Client: The target is the PH domain of mouse signal-transducing adaptor protein 2. Where does my 92-residue minibinder sit on it?

Target sequence: HYYESFLEKKGPCDQDYRKFWAGLQGLAICFYNSNRDLQPLEKLDLRLFSKLRDEALLGSSRDTAYHFSLVLRDQEVKFKVESLESCEMWKGFILTVVELR

Starting binder: SEEERQFNALVQSMKENGAPEESFDEAIRLAGQITVAQVMELKRRYEASGKQTEAEHRAQIEAVLEPMREALRAAFKIVEAYLARMAALNNQ

Structure prediction before any mutation:
């Protein structure tokens, strides 16, 4: 993978975030149940990329999580990241690979 | 670093020998390793310092990410030029 980490994901039909091991490779993000699994549970196709939304909350909020979302065709997939570093890495690598198609 | 040397050697090989898709995929992976190492060092310094704002830390991360993106854009132009040459040869 170009980049990989734990990542919380909430798809358009989900009620809440679920934590995955996620990896970026080619034009796809693969989601695994653990960092030791070889078979992905889900795969997002970045060929459908429309935009990235930076939805971080600012201020003195109790929420220390960092957020971004991807619009893929007409569906929005929301992400929650535990660290600023990983959030910036995900956003940066996703934007880079979709630019270089 | 070793990853930086490998990246530079790969890009030089792409210029001299051609740039198959596998070479560009490897370039992205190496750039990922280099960038992760740099950002992790920034994180260590941020946590140890206590004198940086979050905004300053984010700006440092962005400053690491931008050279990575430029290097990959340059590598991609090499791939495009290679593919154009191969397409021209196949039309003979």
């Amino acid at each position: 993978h170009y980049y990989e980490s734990f990542l919380e994901k909430k798809g358009p039909c989900d009620q809440d975030y679920r934590k995955f091991w996620a990896g970026l490779q080619g034009l796809a993000i693969c989601f695994y149940n653990s960092n030791r699994d070889l078979q992905p549970l889900e795969k997002l196709d970045l060929r459908l990329f429309s935009k990235l939304r930076d939805e971080a909350l600012l201020g003195s909020s109790r929420d220390t999580a960092y957020h971004f979302s991807l619009v893929l065709r007409d569906q929005e997939v929301k992400f929650k990241v535990e660290s600023l570093e990983s959030c910036e890495m995900w956003k940066g690598f996703i934007l880079t690979v979709v630019e270089l198609r | 670093s070793e990853e930086e040397r490998q990246f530079n050697a790969l890009v030089q090989s792409m210029k001299e020998n051609g740039a198959p898709e596998e070479s560009f995929d490897e370039a992205i992976r190496l750039a990922g390793q280099i960038t992760v190492a740099q950002v992790m060092e920034l994180k260590r310094r941020y946590e140890a310092s206590g004198k940086q704002t979050e905004a300053e830390h984010r700006a440092q991360i962005e400053a690491v990410l931008e050279p990575m993106r430029e290097a990959l854009r340059a590598a991609f132009k090499i791939v495009e030029a290679y593919l154009a040459r191969m397409a021209a040869l196949n039309n003979q």

Consultant: Mainly along the target's helix from L84 to L100, where hydrophobic M89, F93 and L100 lie among acidic E85, E88 and E99. Nearby strands add Y2, Y3, Q25 and Y66. The binder meets this surface with its second and third helices. All structures and binding effects here are computed rather than measured.

Client: Take each variant against the incumbent, the best design so far. What does D25M do in the binder's second helix?

Consultant: It is expected to reduce affinity sharply. D25 lies against the target's Y2 and hydrogen-bonds to both Y2 and Q25. Methionine cannot replace those bonds and only grazes the target's G26, which probably explains the loss. Farther off, the binder's R58 loses its salt bridge to the target's D54.

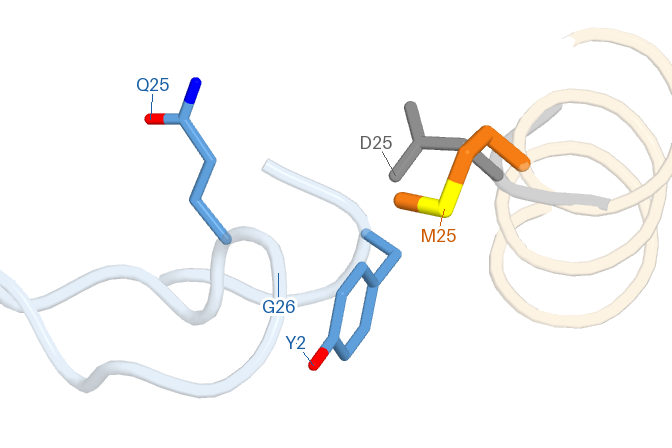
D25M beside target Y2, Q25 and G26, with the old side chain gray, the new one orange and target residues blue. In every panel, a dashed line is a polar contact in that particular model; only those that persist from model to model count as bonds in the text.

Client: What about V39Y, farther along that helix?

Consultant: This variant is a much poorer predicted binder. V39 fits against the target's E85 and M89, whereas with tyrosine the binder cannot be placed reliably. A large aromatic ring may simply not fit the space that valine fills.

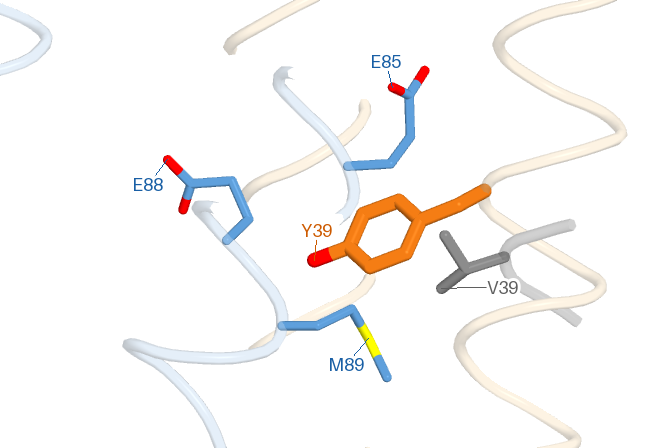
V39Y with target E85, E88 and M89.

Client: And R69S, in the third helix?

Consultant: The mutation is predicted to be severely damaging. R69 hydrogen-bonds to the backbone of the target's G92, rests against T96 and forms a salt bridge with E99. Serine has neither the reach nor the charge for that, a likely reason the variant has no dependable binding pose.

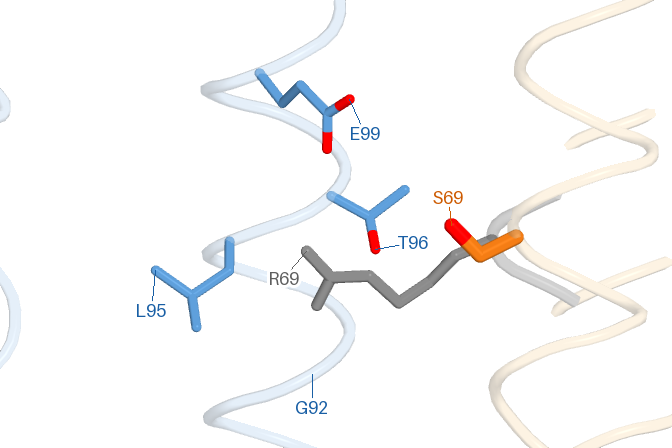
R69S laid onto the incumbent's pose, with target G92, L95, T96 and E99.

Client: Back at binder position 25, how does D25R fare?

Consultant: It is predicted to bind more weakly, though the drop is smaller than with methionine. Arginine just brushes the target's Y2, and the hydrogen bonds to Y2 and Q25 are gone. Being polar is apparently not enough to stand in for a short hydrogen-bond acceptor.

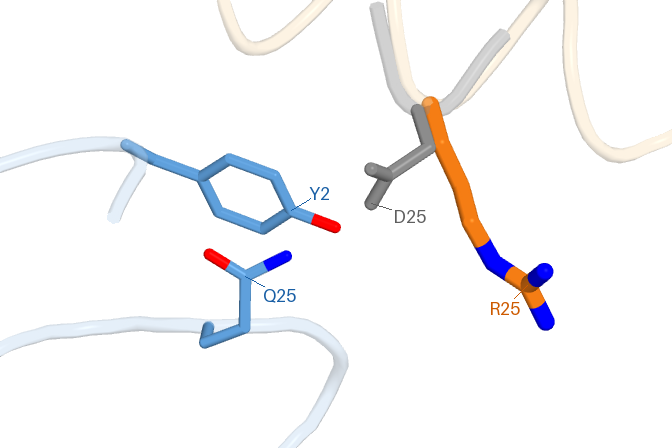
D25R with target Y2 and Q25.

Client: What happens with R58V, in the third helix?

Consultant: Expected affinity falls steeply. R58 forms salt bridges with the target's D54 and E88 and lies along L84 and E88. With valine, the binder's placement becomes uncertain. The mutation does remove a positive charge near the target's K91, but the lost contacts seem to outweigh any relief from repulsion.

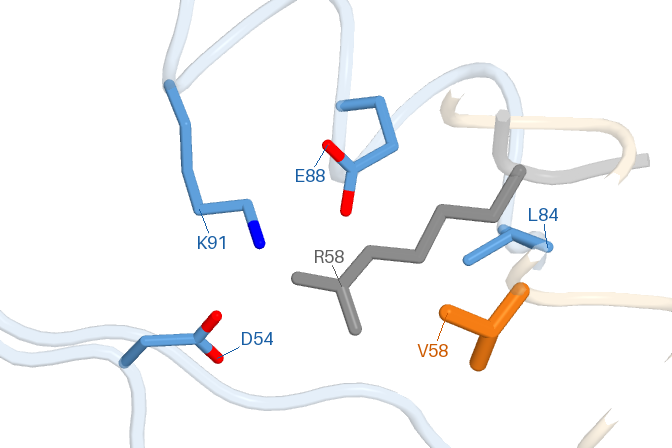
R58V superposed on the incumbent's pose, with target D54, L84, E88 and K91.

Client: How about K43I, in the second helix?

Consultant: It is predicted to bind far more weakly. Isoleucine still touches the target's E85, as lysine does, but the binder's V36 and V39 both lose contact with the target's M89. The cost may come from that loosened packing, or from removing a positive charge beside an acidic residue.

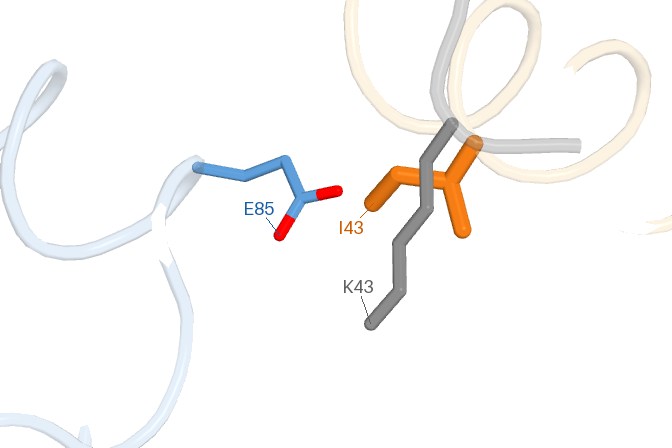
K43I with target E85.

Client: And A31K, in the same helix?

Consultant: That makes a far poorer predicted binder. A31 has only glancing contact with the target's F93, and the lysine variant finds no convincing pose. A long, charged side chain may be hard to accommodate there, but the contacts do not establish the cause.

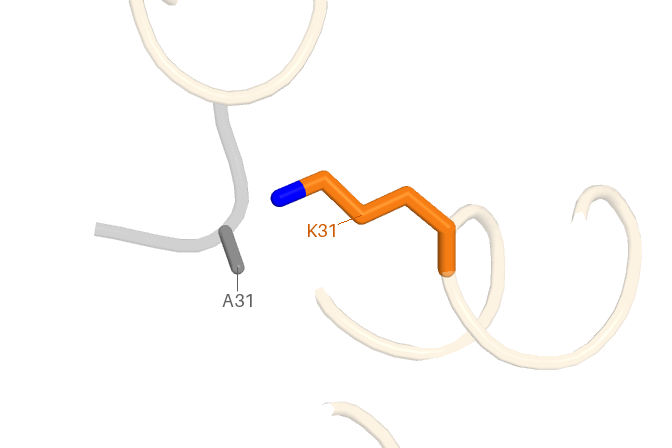
A31K laid onto the incumbent's pose.

Client: What does R73P do in the third helix?

Consultant: It is expected to reduce affinity greatly. R73 leans against the target's E99 and forms a salt bridge with it, while the proline variant has no well-defined placement. Proline removes the charge and also tends to break helices, so either effect could be responsible.

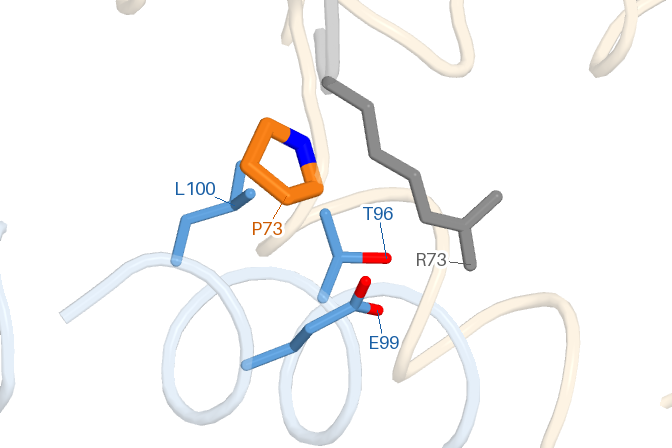
R73P overlaid on the incumbent's pose, with target T96, E99 and L100.

Client: How does D25I compare with the incumbent?

Consultant: It is predicted to be highly damaging. Isoleucine keeps contact with the target's Y2 but makes neither hydrogen bond, and the salt bridge from binder R58 to target D54 disappears. All three replacements of D25 lose its hydrogen bonds, which suggests that contact with the tyrosine alone is insufficient.

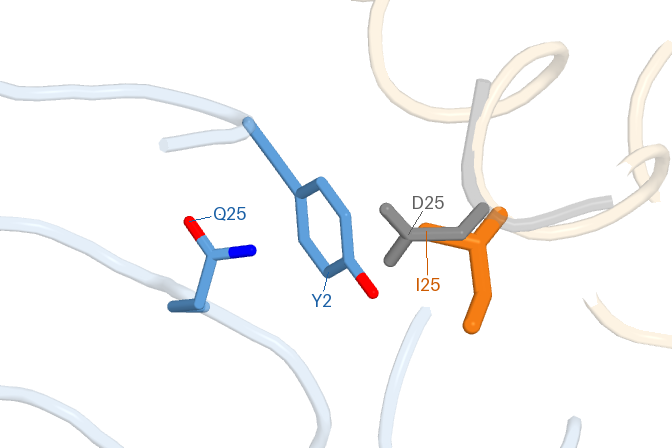
D25I with target Y2 and Q25.

Client: What about I61H, in the third helix?

Consultant: Much weaker binding is predicted. I61 nestles against the target's E85 and E88, and with histidine the complex cannot be modelled with confidence. Glutamates have nonpolar stems beneath their charged tips, which may suit an aliphatic side chain better than a polar ring.

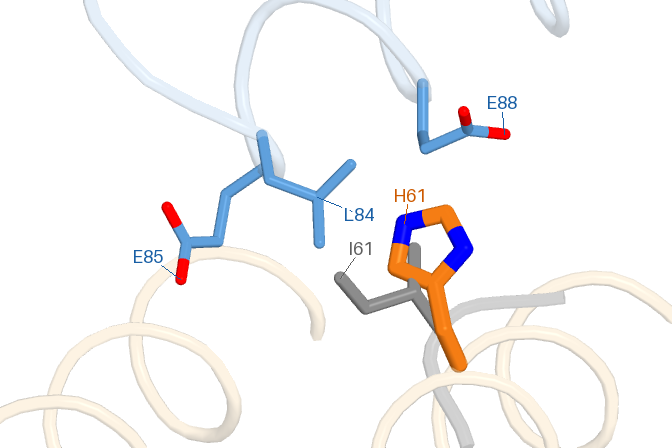
I61H laid onto the incumbent's pose, with target L84, E85 and E88.

Client: And F76I, farther along the third helix?

Consultant: This is a poorer predicted binder, so the starting design remains the incumbent. Isoleucine contacts the target's L100, as phenylalanine does, but binder R58 loses its bridge to target D54, and binder L65 parts from target E88. The local contact does not explain these distant changes.

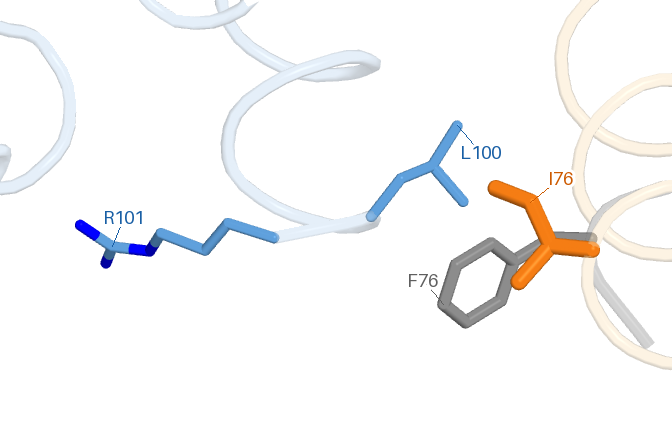
F76I with target L100 and R101.

Client: What about F76H at the same position?

Consultant: It is expected to enhance affinity greatly, and this variant becomes the incumbent. Histidine stays against the target's L100 and adds a hydrogen bond to that residue's backbone. A ring that can both pack and hydrogen-bond plausibly suits the end of the target helix, where backbone carbonyls often lack partners. Neither phenylalanine nor isoleucine offers such a bond.

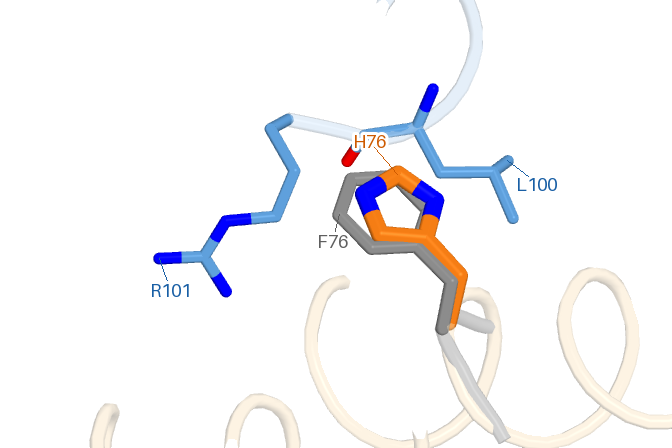
F76H with target L100 and R101.

Client: With F76H carried forward, what does F24L do in the second helix?

Consultant: It is predicted to be tolerated, with affinity about unchanged, so the incumbent keeps F24. Phenylalanine touches the target's L100, whereas leucine makes no lasting contact, and binder M68 also loses touch with target F93. Those contacts appear dispensable in this setting.

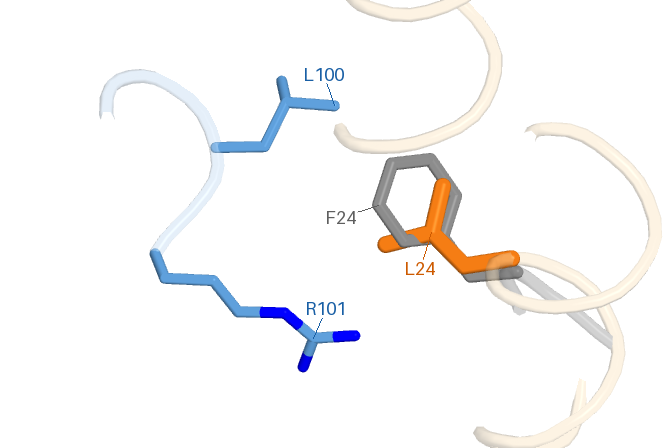
F24L with target L100 and R101.

Client: And I28A, one helical turn along?

Consultant: The variant is predicted to bind much more weakly. In the incumbent, I28 sits against the target's Y2 and R101, and alanine holds on to neither. The binder shifts: its D25 loses packing with target Y2 and the hydrogen bond to Q25, and its L65 leaves target E88. Isoleucine's bulk probably helps keep this end of the interface aligned.

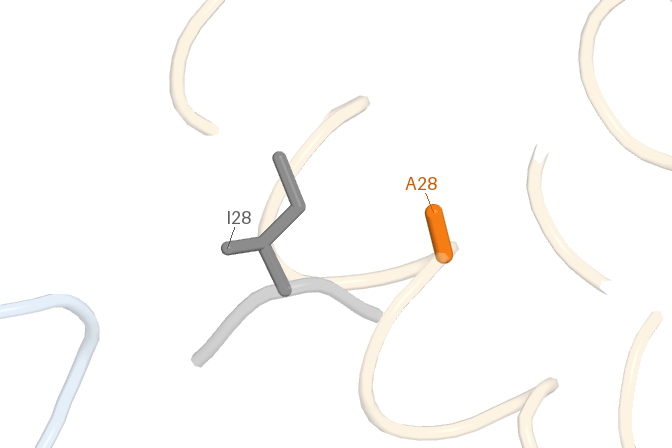
I28A, with the incumbent binder laid onto the variant's pose.

Client: How does L72F fare, in the third helix?

Consultant: It is expected to reduce affinity. L72 only skims the target's T96 and L100, while phenylalanine presses against F93, T96, V97 and L100. However, binder F24 loses target L100, and binder D25 loses its packing with target Y2 and its hydrogen bond to Q25. The ring may gain its contacts at the expense of more useful ones.

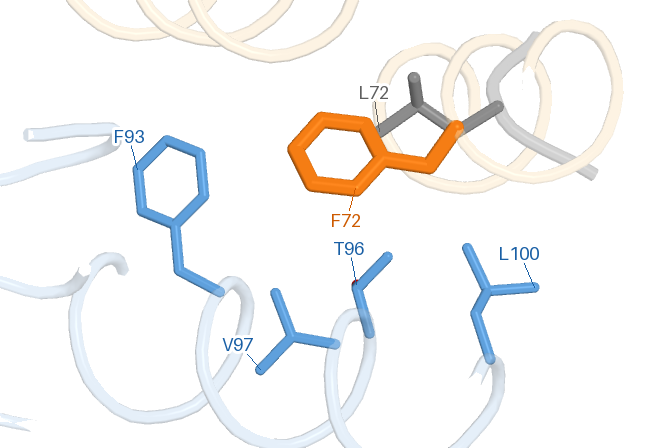
L72F with target F93, T96, V97 and L100.

Client: What about G32F, in the second helix?

Consultant: This variant is predicted to bind more tightly and becomes the incumbent. Glycine scarcely reaches the target's Y2 and F93, whereas phenylalanine settles against Y2, F93, T96 and V97, apparently filling a largely hydrophobic gap. Binder R29, V36 and M68 gain contacts with target Y2, F93 and T96, respectively, while binder T35, L65 and R73 give up packing against target M89, E88 and E99. Replacing glycine may also steady the helix.

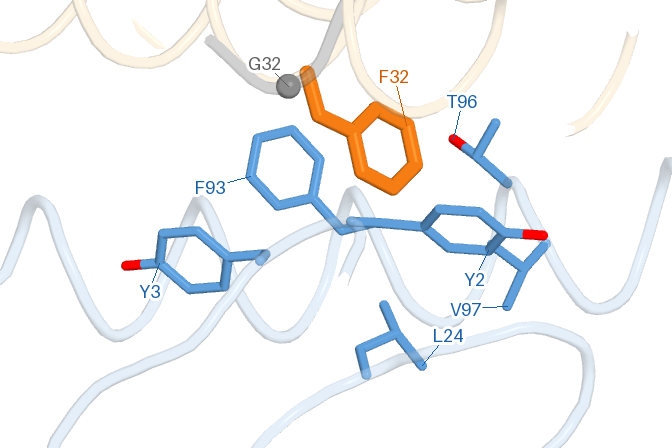
G32F with target Y2, Y3, L24, F93, T96 and V97.

Client: Which design comes out best overall?

Consultant: The one carrying F76H and G32F. It is a far better predicted binder than the start, with a confidently modelled interface. Its H76 still touches the target's L100, but the backbone hydrogen bond is no longer seen, so that explanation for F76H remains tentative.

Final binder: SEEERQFNALVQSMKENGAPEESFDEAIRLAFQITVAQVMELKRRYEASGKQTEAEHRAQIEAVLEPMREALRAAHKIVEAYLARMAALNNQ

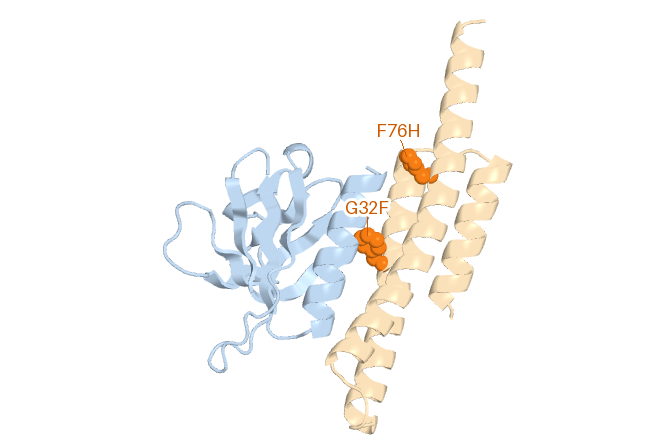
The final complex, with the target pale blue, the binder pale orange and the side chains changed by G32F and F76H as orange spheres.

Client: So what does this target want from a binder?

Consultant: The predictions favor a hydrophobic center flanked by precise polar contacts. On the binder's second helix, that means aspartate at 25 to hydrogen-bond with target Y2, isoleucine's bulk at 28, phenylalanine at 32 for the patch around target F93, compact valine at 39 by target M89, and lysine at 43 by target E85. On the third helix, they favor aliphatic I61, histidine at 76 by target L100, and arginines at 58, 69 and 73, which reach the target's E88, G92 backbone and E99, respectively. Binder position 24 looks more forgiving.

They argue against replacing the binder's D25, trading those arginines for short side chains or proline, and putting lysine at 31 or histidine at 61. Added bulk depends on location: an aromatic ring is predicted to be advantageous at 32, where there seems to be room, but damaging at 39 and 72.